Mutating an antibody Fv against a SpoVG family protein

The target is a SpoVG family protein from Oscillospiraceae, possibly just one domain of it. The antibody's site spans strands, loops and helices and is rich in arginine and lysine. All structures and binding effects described here come from computation rather than experiment.

Target sequence: MKFRKINVHPLRGADPRLRAVANILTADGYAINGIRVYEDKGKMYVRFPIVHSEARAWKAGRAANFAFTPCTHAARREIEGAILEAYKMKTGNVAGFEQRSVQ

Starting antibody: VH: DVQLVESGGGLVQPGGSRKLSCAASGFTFSSYIMHWVRQAPEMGLEWVAYINDDGSVKYYGDTVKGRFTISRDNPKNTLFLQMTSLRSEDTAMYYCARVGDEDEDLLFTIVYWGQGTSVTVSS VL: NIMLTQSPSSLAVSAGERVTMSCKSTQSVLDEGTGDDRLAWYQQKPGQSPKLLIYWAWLQASGVPDRFTGSGSGTDFTLTINSVQPEDLAVYYCHQDYSLDTFGGGTKLEIK

The two are predicted to dock like this:
């Protein structure tokens, strides 16, 4: 999957672990919205958009919980790496990002 | 293959100090959250502390907070637990533990455990 | 801090029987923003280090036999062994990593 654009929207909401929402436009003309960027225990990670519980009830397995998810290790590293890099670039001028590295 | 080998245990008097070490091999040590977990004789598991990749974030269980310090030396692939003001209830087997891989959804889940090193606090 | 209470503290069953054990947390470990229940189950056989069985309440770790299943959400969790084998003699611990880290007190399983 080739990415044309990754938009990152930093957040400060009720959940202190949620840092941003990301949206992807693929080179093939698909938009993937609602990807969440988290920071917990000094580690950053992403969570893919979830489906309603009704859809999960008819399918087994973790992949069925997500409207979009990478299903191979290589795909996961590629998309998560791209999102987290975009987040770092968007927030790299913010003192809070540098404070994480000091702690 | 992931290996974690604890050392530095032994007998210590109440109020004393001791530094535990955990030698890591078979993986990129600097990429993983590390934990200390202890188990008193004939008792359950008790979480002690964790430390993130670069050591910038550390957290402690309530029973050890203020007395124990977790640290890491990433160039030497070594995790440490500095224990001070030791009490009889700190008598336990101390396990070094590593979380799993991010791309397997195990970023925060303890997956690998060492064999443990025994600390006995007794006069 | 989130405390985990396991029950029963011990039980003994015959091989082939179905076993259930409970883990209850004082606060929800469900991250509603991600949909993840941050609860794991560990097996500790005599003289061994713990082994991960279940993570995120219901997902089997690699190499874990199908007879081990996890269920529950929020504050109430269950580990089930559908047909207990002699090698399942162990203490089973639940663990949460949603707010720091906490282990339950353990459930000791014996085989008659």
């Amino acid at each position: 999957m080739k990415f044309r654009k990754i938009n990152v929207h930093p957040l400060r909401g009720a959940d202190p672990r949620l840092r941003a929402v990301a949206n992807i436009l693929t080179a093939d003309g698909y938009a993937i919205n609602g990807i969440r960027v988290y920071e917990d225990k000094g580690k950053m990670y992403v969570r893919f958009p979830i489906v309603h519980s009704e859809a999960r009830a008819w399918k087994a397995g973790r992949a069925a919980n997500f409207a979009f998810t990478p299903c191979t290790h290589a795909a996961r590293r590629e998309i998560e790496g791209a999102i987290l890099e975009a987040y770092k670039m968007k927030t790299g001028n913010v003192a809070g990002f540098e404070q994480r590295s000091v702690q | 293959d992931v290996q974690l080998v604890e050392s530095g245990g032994g007998l210590v008097q109440p109020g004393g100090s001791r530094k535990l070490s955990c030698a890591a091999s078979g993986f990129t040590f600097s990429s993983y959250i590390m934990h200390w977990v202890r188990q008193a004789p004939e008792m359950g598991l008790e979480w002690v502390a964790y430390i993130n990749d670069d050591g910038s974030v550390k957290y402690y269980g309530d029973t050890v907070k203020g007395r124990f310090t977790i640290s890491r030396d990433n160039p030497k692939n070594t995790l440490f637990l500095q224990m001070t003001s030791l009490r009889s209830e700190d008598t336990a087997m101390y396990y070094c533990a590593r979380v799993g891989d991010e791309d397997e959804d195990l970023l925060f889940t303890i997956v690998y455990w060492g064999q443990g090193t025994s600390v006995t606090v007794s006069s | 801090n989130i405390m985990l209470t396991q029950s029963p503290s011990s039980l003994a069953v015959s091989a082939g029987e179905r076993v259930t054990m409970s883990c209850k947390s004082t606060q929800s470990v469900l991250d509603e923003g991600t949909g993840d229940d941050r609860l794991a189950w560990y097996q500790q056989k005599p003289g061994q280090s713990p082994k991960l069985l279940i993570y995120w309440a219901w997902l089997q770790a690699s190499g874990v036999p199908d007879r081990f299943t996890g269920s529950g959400s929020g504050t109430d969790f269950t580990l089930t062994i559908n047909s207990v084998q002699p090698e399942d003699l162990a203490v089973y611990y639940c663990h949460q990593d949603y707010s720091l880290d906490t282990f339950g007190g353990g459930t000791k399983l014996e085989i008659k």

Residues are numbered sequentially along each chain, not by an antibody numbering scheme. Antibody residues carry the label VH or VL, and all others belong to the target. Each trial mutates the baseline, the best design so far, and is compared with it.

1. In silico, VH S56Y, VH D105E and VL Y98W together should lower affinity for the target. VH D105, in CDR-H3, forms salt bridges with R62 and R76, VL Y98 lies against R17, and VH S56 has no steady contact. Glutamate keeps the charge but reaches farther, and both new rings add bulk. The mutant cannot be placed reliably, so the cause is unclear, and the starting design remains the baseline.

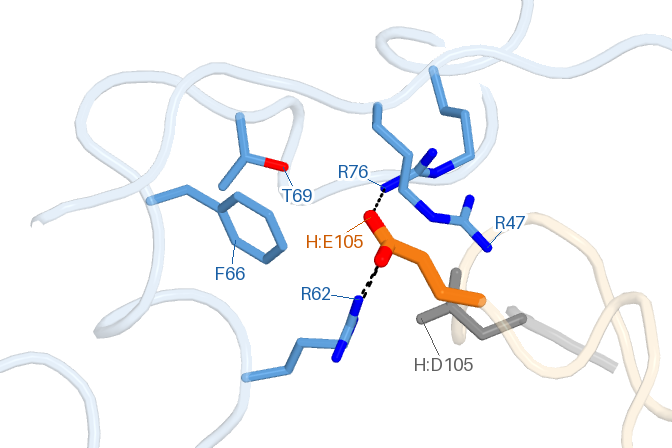
VH D105E near target R47, R62 and R76, with the old side chain gray, the new one orange and the target's residues blue. In every panel, a dashed line is a polar contact in that particular model; the discussion ignores those that don't recur across predictions.

2. Here's what VH Y50W, VH E102D, VL Y98T and VL D101S are predicted to do: they lower affinity. In the baseline, VH Y50 rests against K41 and VL D101 pairs with its charge, a pairing serine cannot supply. Threonine removes the ring beside R17, while aspartate keeps a negative charge near E80. No dependable pose emerges to separate these effects, and the set is dropped.

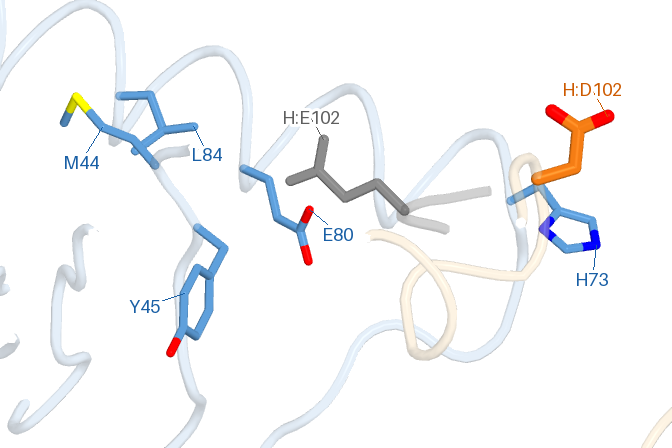
VH E102D, overlaid on the baseline pose, near target Y45, H73 and E80.

3. If VH S31R, VH D53K, VH D103Y and VH F108L are made, binding is predicted to be poorer. VH S31 and VH D53 both contact K43, so the mutations put two positive charges beside a lysine. Tyrosine cannot keep the salt bridge from VH D103 to R77, and leucine replaces a ring touching D40, K41, K43 and Y45. Repulsion is plausible, but the mutant's placement is uncertain. The baseline stands.

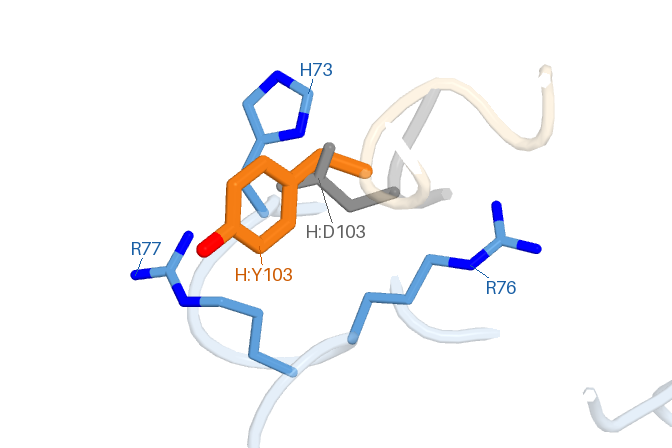
VH D103Y, overlaid on the baseline pose, with target H73, R76 and R77.

4. Predicted binding under VH E102K, VH D105G and VL W58F is impaired. Lysine might seem to suit nearby E80, but it makes the loop more positive at an already basic site. Glycine removes the acid that pairs with R62 and R76, and phenylalanine shrinks the ring against G61 and R62. Without a trustworthy pose these remain possible explanations, and nothing is kept.

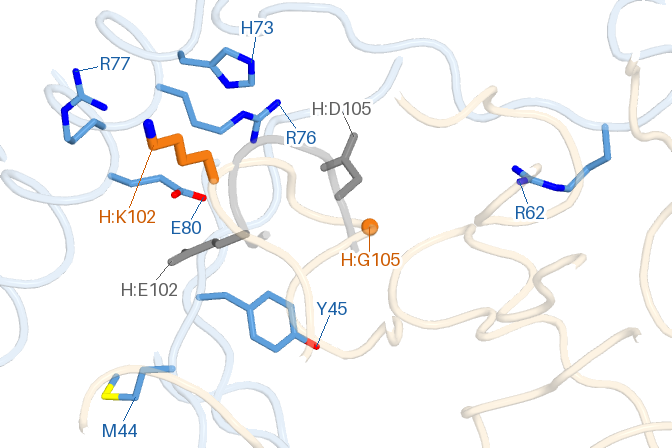
VH E102K and VH D105G with target R62, R76, R77 and E80.

5. As far as predicted binding goes, the combination of VH F108L, VL W56F, VL L59N and VL D97K is detrimental. It trims the ring beside K41 and Y45 and alters two CDR-L2 side chains that touch R62. VL D97 hydrogen-bonds to K41 through its backbone, so lysine there could bring like charges together. The model settles on no clear arrangement, and the baseline is unchanged.

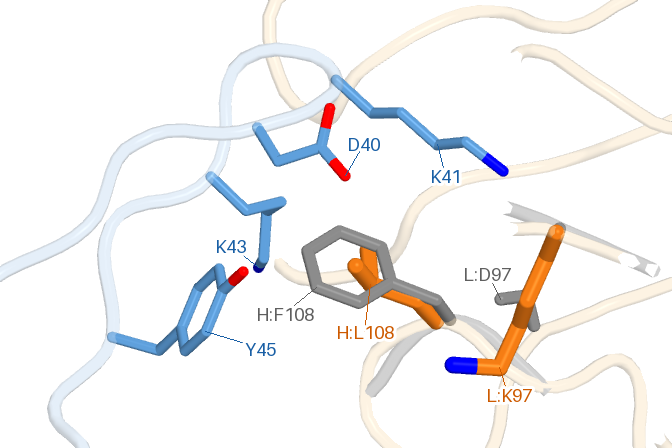
VH F108L and VL D97K, overlaid on the baseline pose, with target D40, K41, K43 and Y45.

6. In silico, VH I33F, VH D103T, VH L107E and VL L100V should lower affinity. VH I33 and VH L107 offer nonpolar surface to K43, and VH L107 also to Y45, which a charged glutamate may suit poorly. Threonine gives up the charge facing R77, whereas valine could retain the backbone bond from VL L100 to K41. The resulting complex is too uncertain to interpret, and the set is discarded.

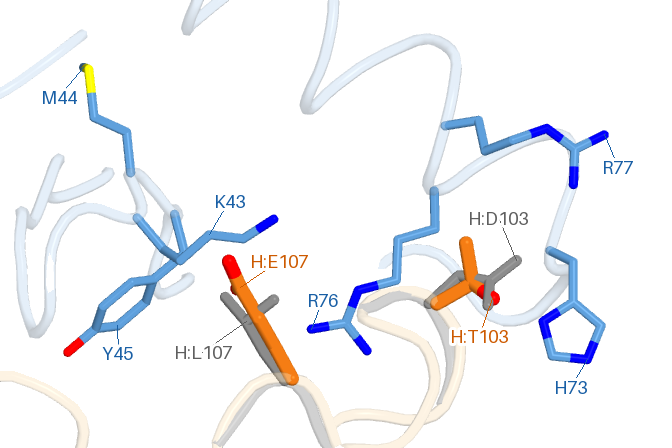
VH D103T and VH L107E, overlaid on the baseline pose, with target K43, Y45, H73 and R77.

7. Here's what VH D103E, VL E32Q and VL W56Q are predicted to do: they raise affinity. VL Q56 hydrogen-bonds to R62, where tryptophan lay against R47 and R62, so a polar partner may suit this arginine. VH E103 hydrogen-bonds to H73 but loses the R77 salt bridge, and VL position 32 has no steady contact either way. The pose shifts and two more salt bridges go, so contacts do not readily explain the gain. All three mutations enter the baseline.

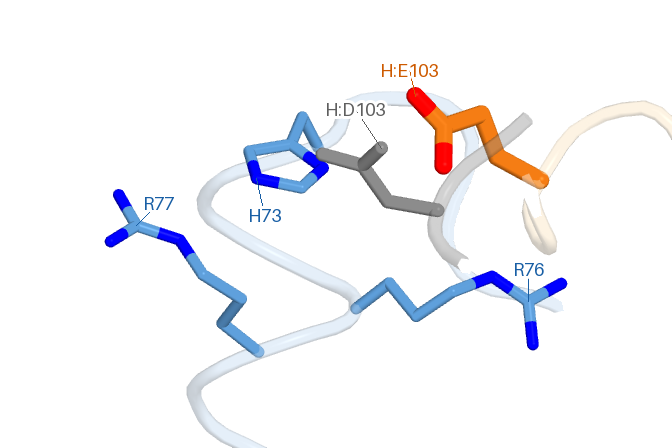
VH D103E with target H73, R76 and R77.

8. If VH L107F, VL G33S, VL G35A and VL D36G are made, binding is predicted to be better. VH F107 keeps K43 and Y45 and also reaches R47. In CDR-L1, VL S33 retains a backbone bond to R36, nestles against Y38 and hydrogen-bonds to R47, while VL A35 grazes I50. In the shifted pose, this closer fit may outweigh the loss of salt bridges from VL D36 to R47 and from VH D53 to K43. All four carry forward.

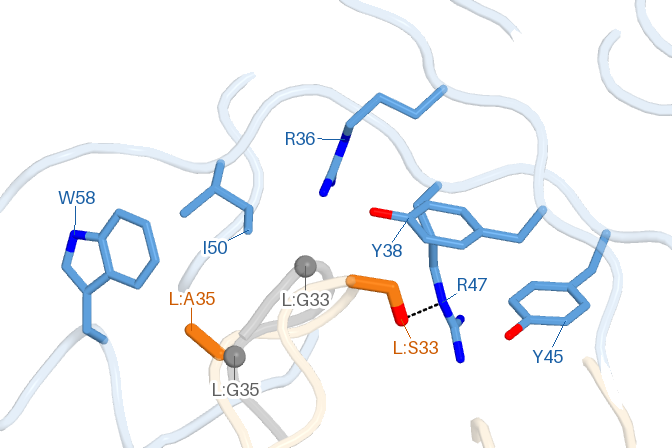
VL G33S and VL G35A with target R36, Y38, R47 and I50, the old binder overlaid on the new pose.

9. Predicted binding under VH E102Y, VH E103D, VH E104G and VL T34D is roughly preserved. VH Y102 replaces a like-charge approach to E80 with a hydrogen bond, and VL D34 forms salt bridges with R47 and R62. VH D103 keeps H73 and adds a backbone bond to R76, which VH G104 only brushes. These attractive contacts do not explain the lack of a clear gain, and the baseline is retained.

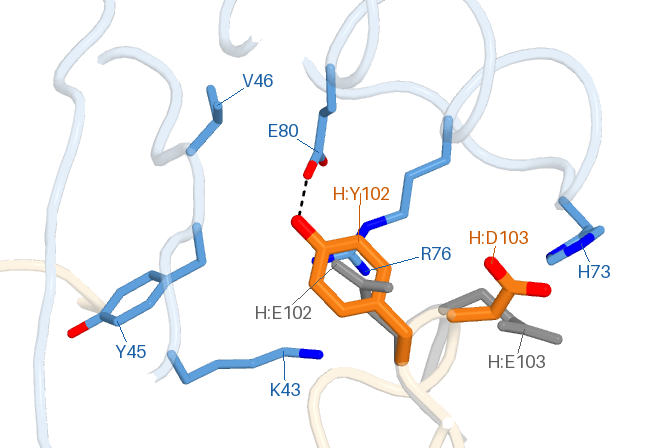
VH E102Y and VH E103D with target K43, H73, R76 and E80.

10. As far as predicted binding goes, the combination of VL G36D, VL D37Q, VL A57G and VL S99T is beneficial. Restoring VL D36 recovers the salt bridge to R47, while the other three new residues make no steady contact. As the pose shifts, VL S33 lets go of R47, but VH E103 pairs with R77 and VH D105 with R76. Better charge pairing may account for the gain, and this becomes the baseline.

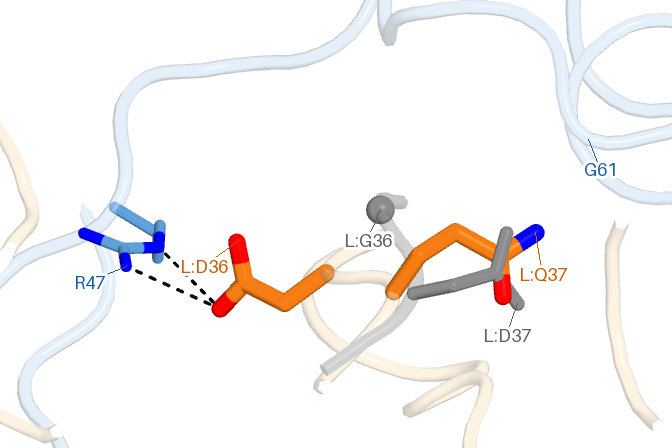
VL G36D and VL D37Q with target R47 and G61, the old binder overlaid on the new pose.

11. In silico, VH V57I, VH F108L, VL S33E and VL D101T should lower affinity sharply. Isoleucine adds bulk against G42, while leucine and threonine remove a ring and an acid from around K41. VL S33 sits against R36 and Y38, where a long, charged glutamate may not fit. No convincing pose is found to confirm any of this, and the mutations are dropped.

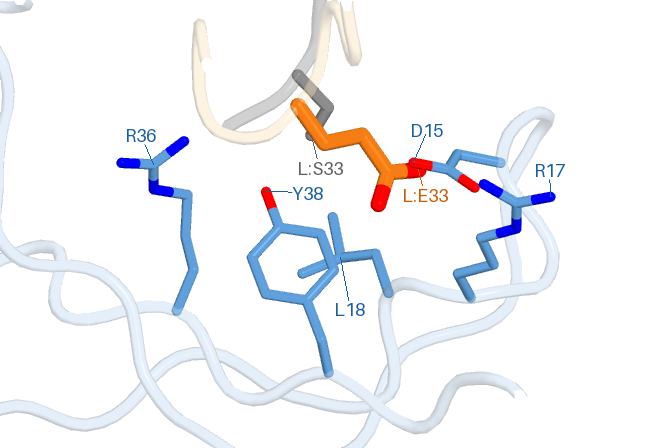
VL S33E, overlaid on the baseline pose, with target D15, R36 and Y38.

12. Here's what VH D53S, VH Y59G and VH E103D are predicted to do: they raise affinity. The restored VH D103 keeps the R77 salt bridge and adds a hydrogen bond to H73. In CDR-H2, VH S53 gives up only a glancing contact with G42, and VH G59 gives up contact with K41. The shorter acid may fit better, but it was also part of the neutral trial 9, and a few neighboring contacts disappear, so credit is uncertain. All three join the baseline.

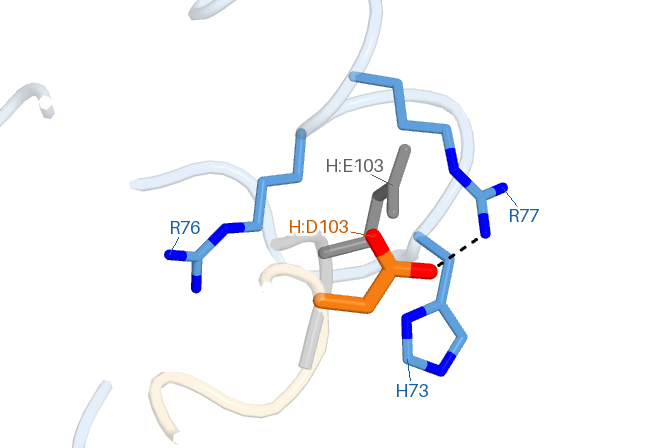
VH E103D with target H73, R76 and R77.

13. If VH I33T, VH Y50N, VL S33D and VL D101N are made, binding is predicted to be much poorer. The asparagines remove both the ring and the negative charge that meet K41, while threonine changes only a faint contact with K41 and K43. Aspartate puts a charge where VL S33 hydrogen-bonds to Y38. Weaker support around K41 is a reasonable guess, though the mutant has no reliable placement. The baseline stays.

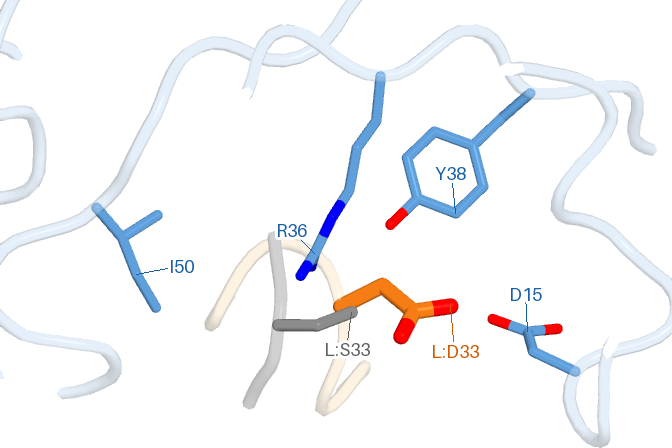
VL S33D, overlaid on the baseline pose, with target D15, R36 and Y38.

14. Predicted binding under VH E104D, VH D105V and VL D97E is severely impaired. VH D105 forms salt bridges with R47, R62 and R76, whereas valine merely skims R47. The shorter VH D104 no longer reaches H73, though VL E97 keeps its backbone bond to K41. The pose shifts, and VL D36 loses its bridge to R62. Depriving these arginines of acidic partners is the likeliest cause, and the set is rejected.

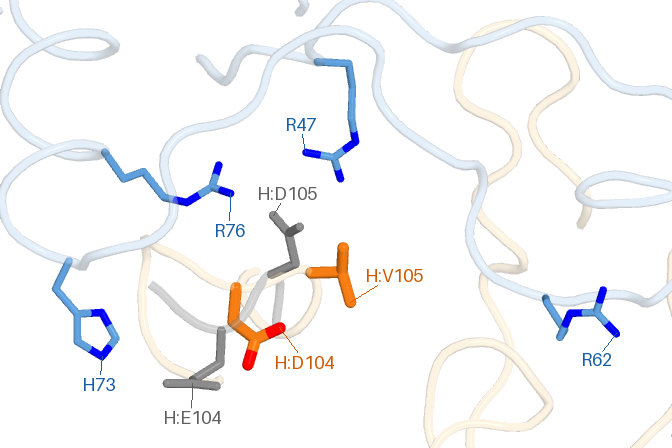
VH D105V and VH E104D with target R47, R62, H73 and R76.

15. As far as predicted binding goes, the combination of VH Y50L, VH E102S, VL L30E and VL S33R is strongly detrimental. Leucine removes the ring against K41, and serine forfeits the salt bridge VH E102 now makes with K43. VL E30 would face E54 and VL R33 would sit beside R36, both like-charge pairings. The model cannot position this mutant with any certainty, so repulsion is only an inference. The baseline holds.

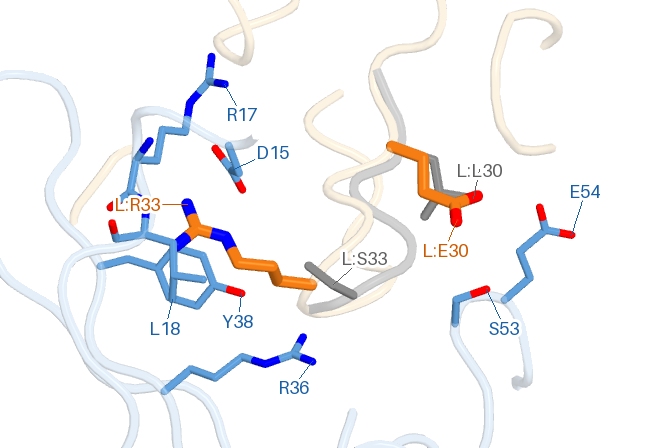
VL S33R and VL L30E, overlaid on the baseline pose, with target R36, Y38, S53 and E54.

The best design is the one from trial 12, with a confidently modelled interface and far better predicted binding than the start. It carries VH D53S, VH Y59G and VH L107F, along with VL E32Q, VL G33S, VL G35A, VL D37Q, VL W56Q, VL A57G and VL S99T. VH D103 and VL D36 have returned to their starting identities.

Final antibody: VH: DVQLVESGGGLVQPGGSRKLSCAASGFTFSSYIMHWVRQAPEMGLEWVAYINSDGSVKGYGDTVKGRFTISRDNPKNTLFLQMTSLRSEDTAMYYCARVGDEDEDLFFTIVYWGQGTSVTVSS VL: NIMLTQSPSSLAVSAGERVTMSCKSTQSVLDQSTADQRLAWYQQKPGQSPKLLIYQGWLQASGVPDRFTGSGSGTDFTLTINSVQPEDLAVYYCHQDYTLDTFGGGTKLEIK

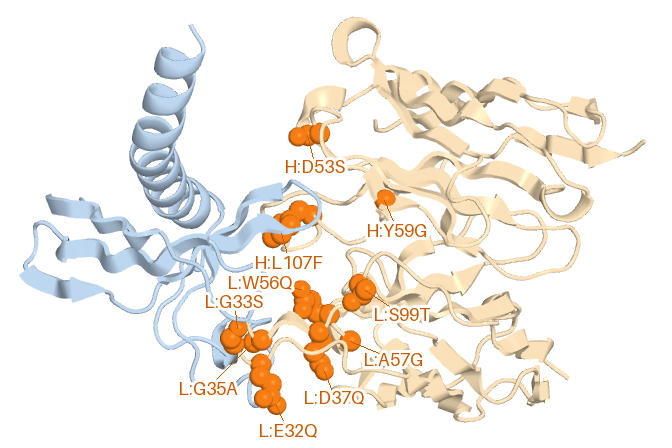
The final complex, with the target pale blue, the binder pale orange and the side chains that differ from the start as orange spheres.

Because every trial changes several residues, what this target wants is inferred from recurring patterns and modelled contacts. The predictions favor well-placed acids: VH D105 among R47, R62 and R76, VL D36 beside R47 and R62, VH D103 at H73 and R77, and VL D101 at K41. They favor aromatic rings at VH Y50, VH F107 and VH F108 against K41, K43 and Y45, and at VL Y98 against R17. A small, neutral residue suits VL position 33 beside R36 and Y38, and glutamine at VL position 56 offers R62 a hydrogen bond.

The predictions argue against adding positive charges at this basic site, yet extra acids are not automatically helpful. Avoid either charge at VL position 33, and avoid replacing VH Y50, VH D105, VH F108 or VL D101, since every set that did so is predicted to bind less well.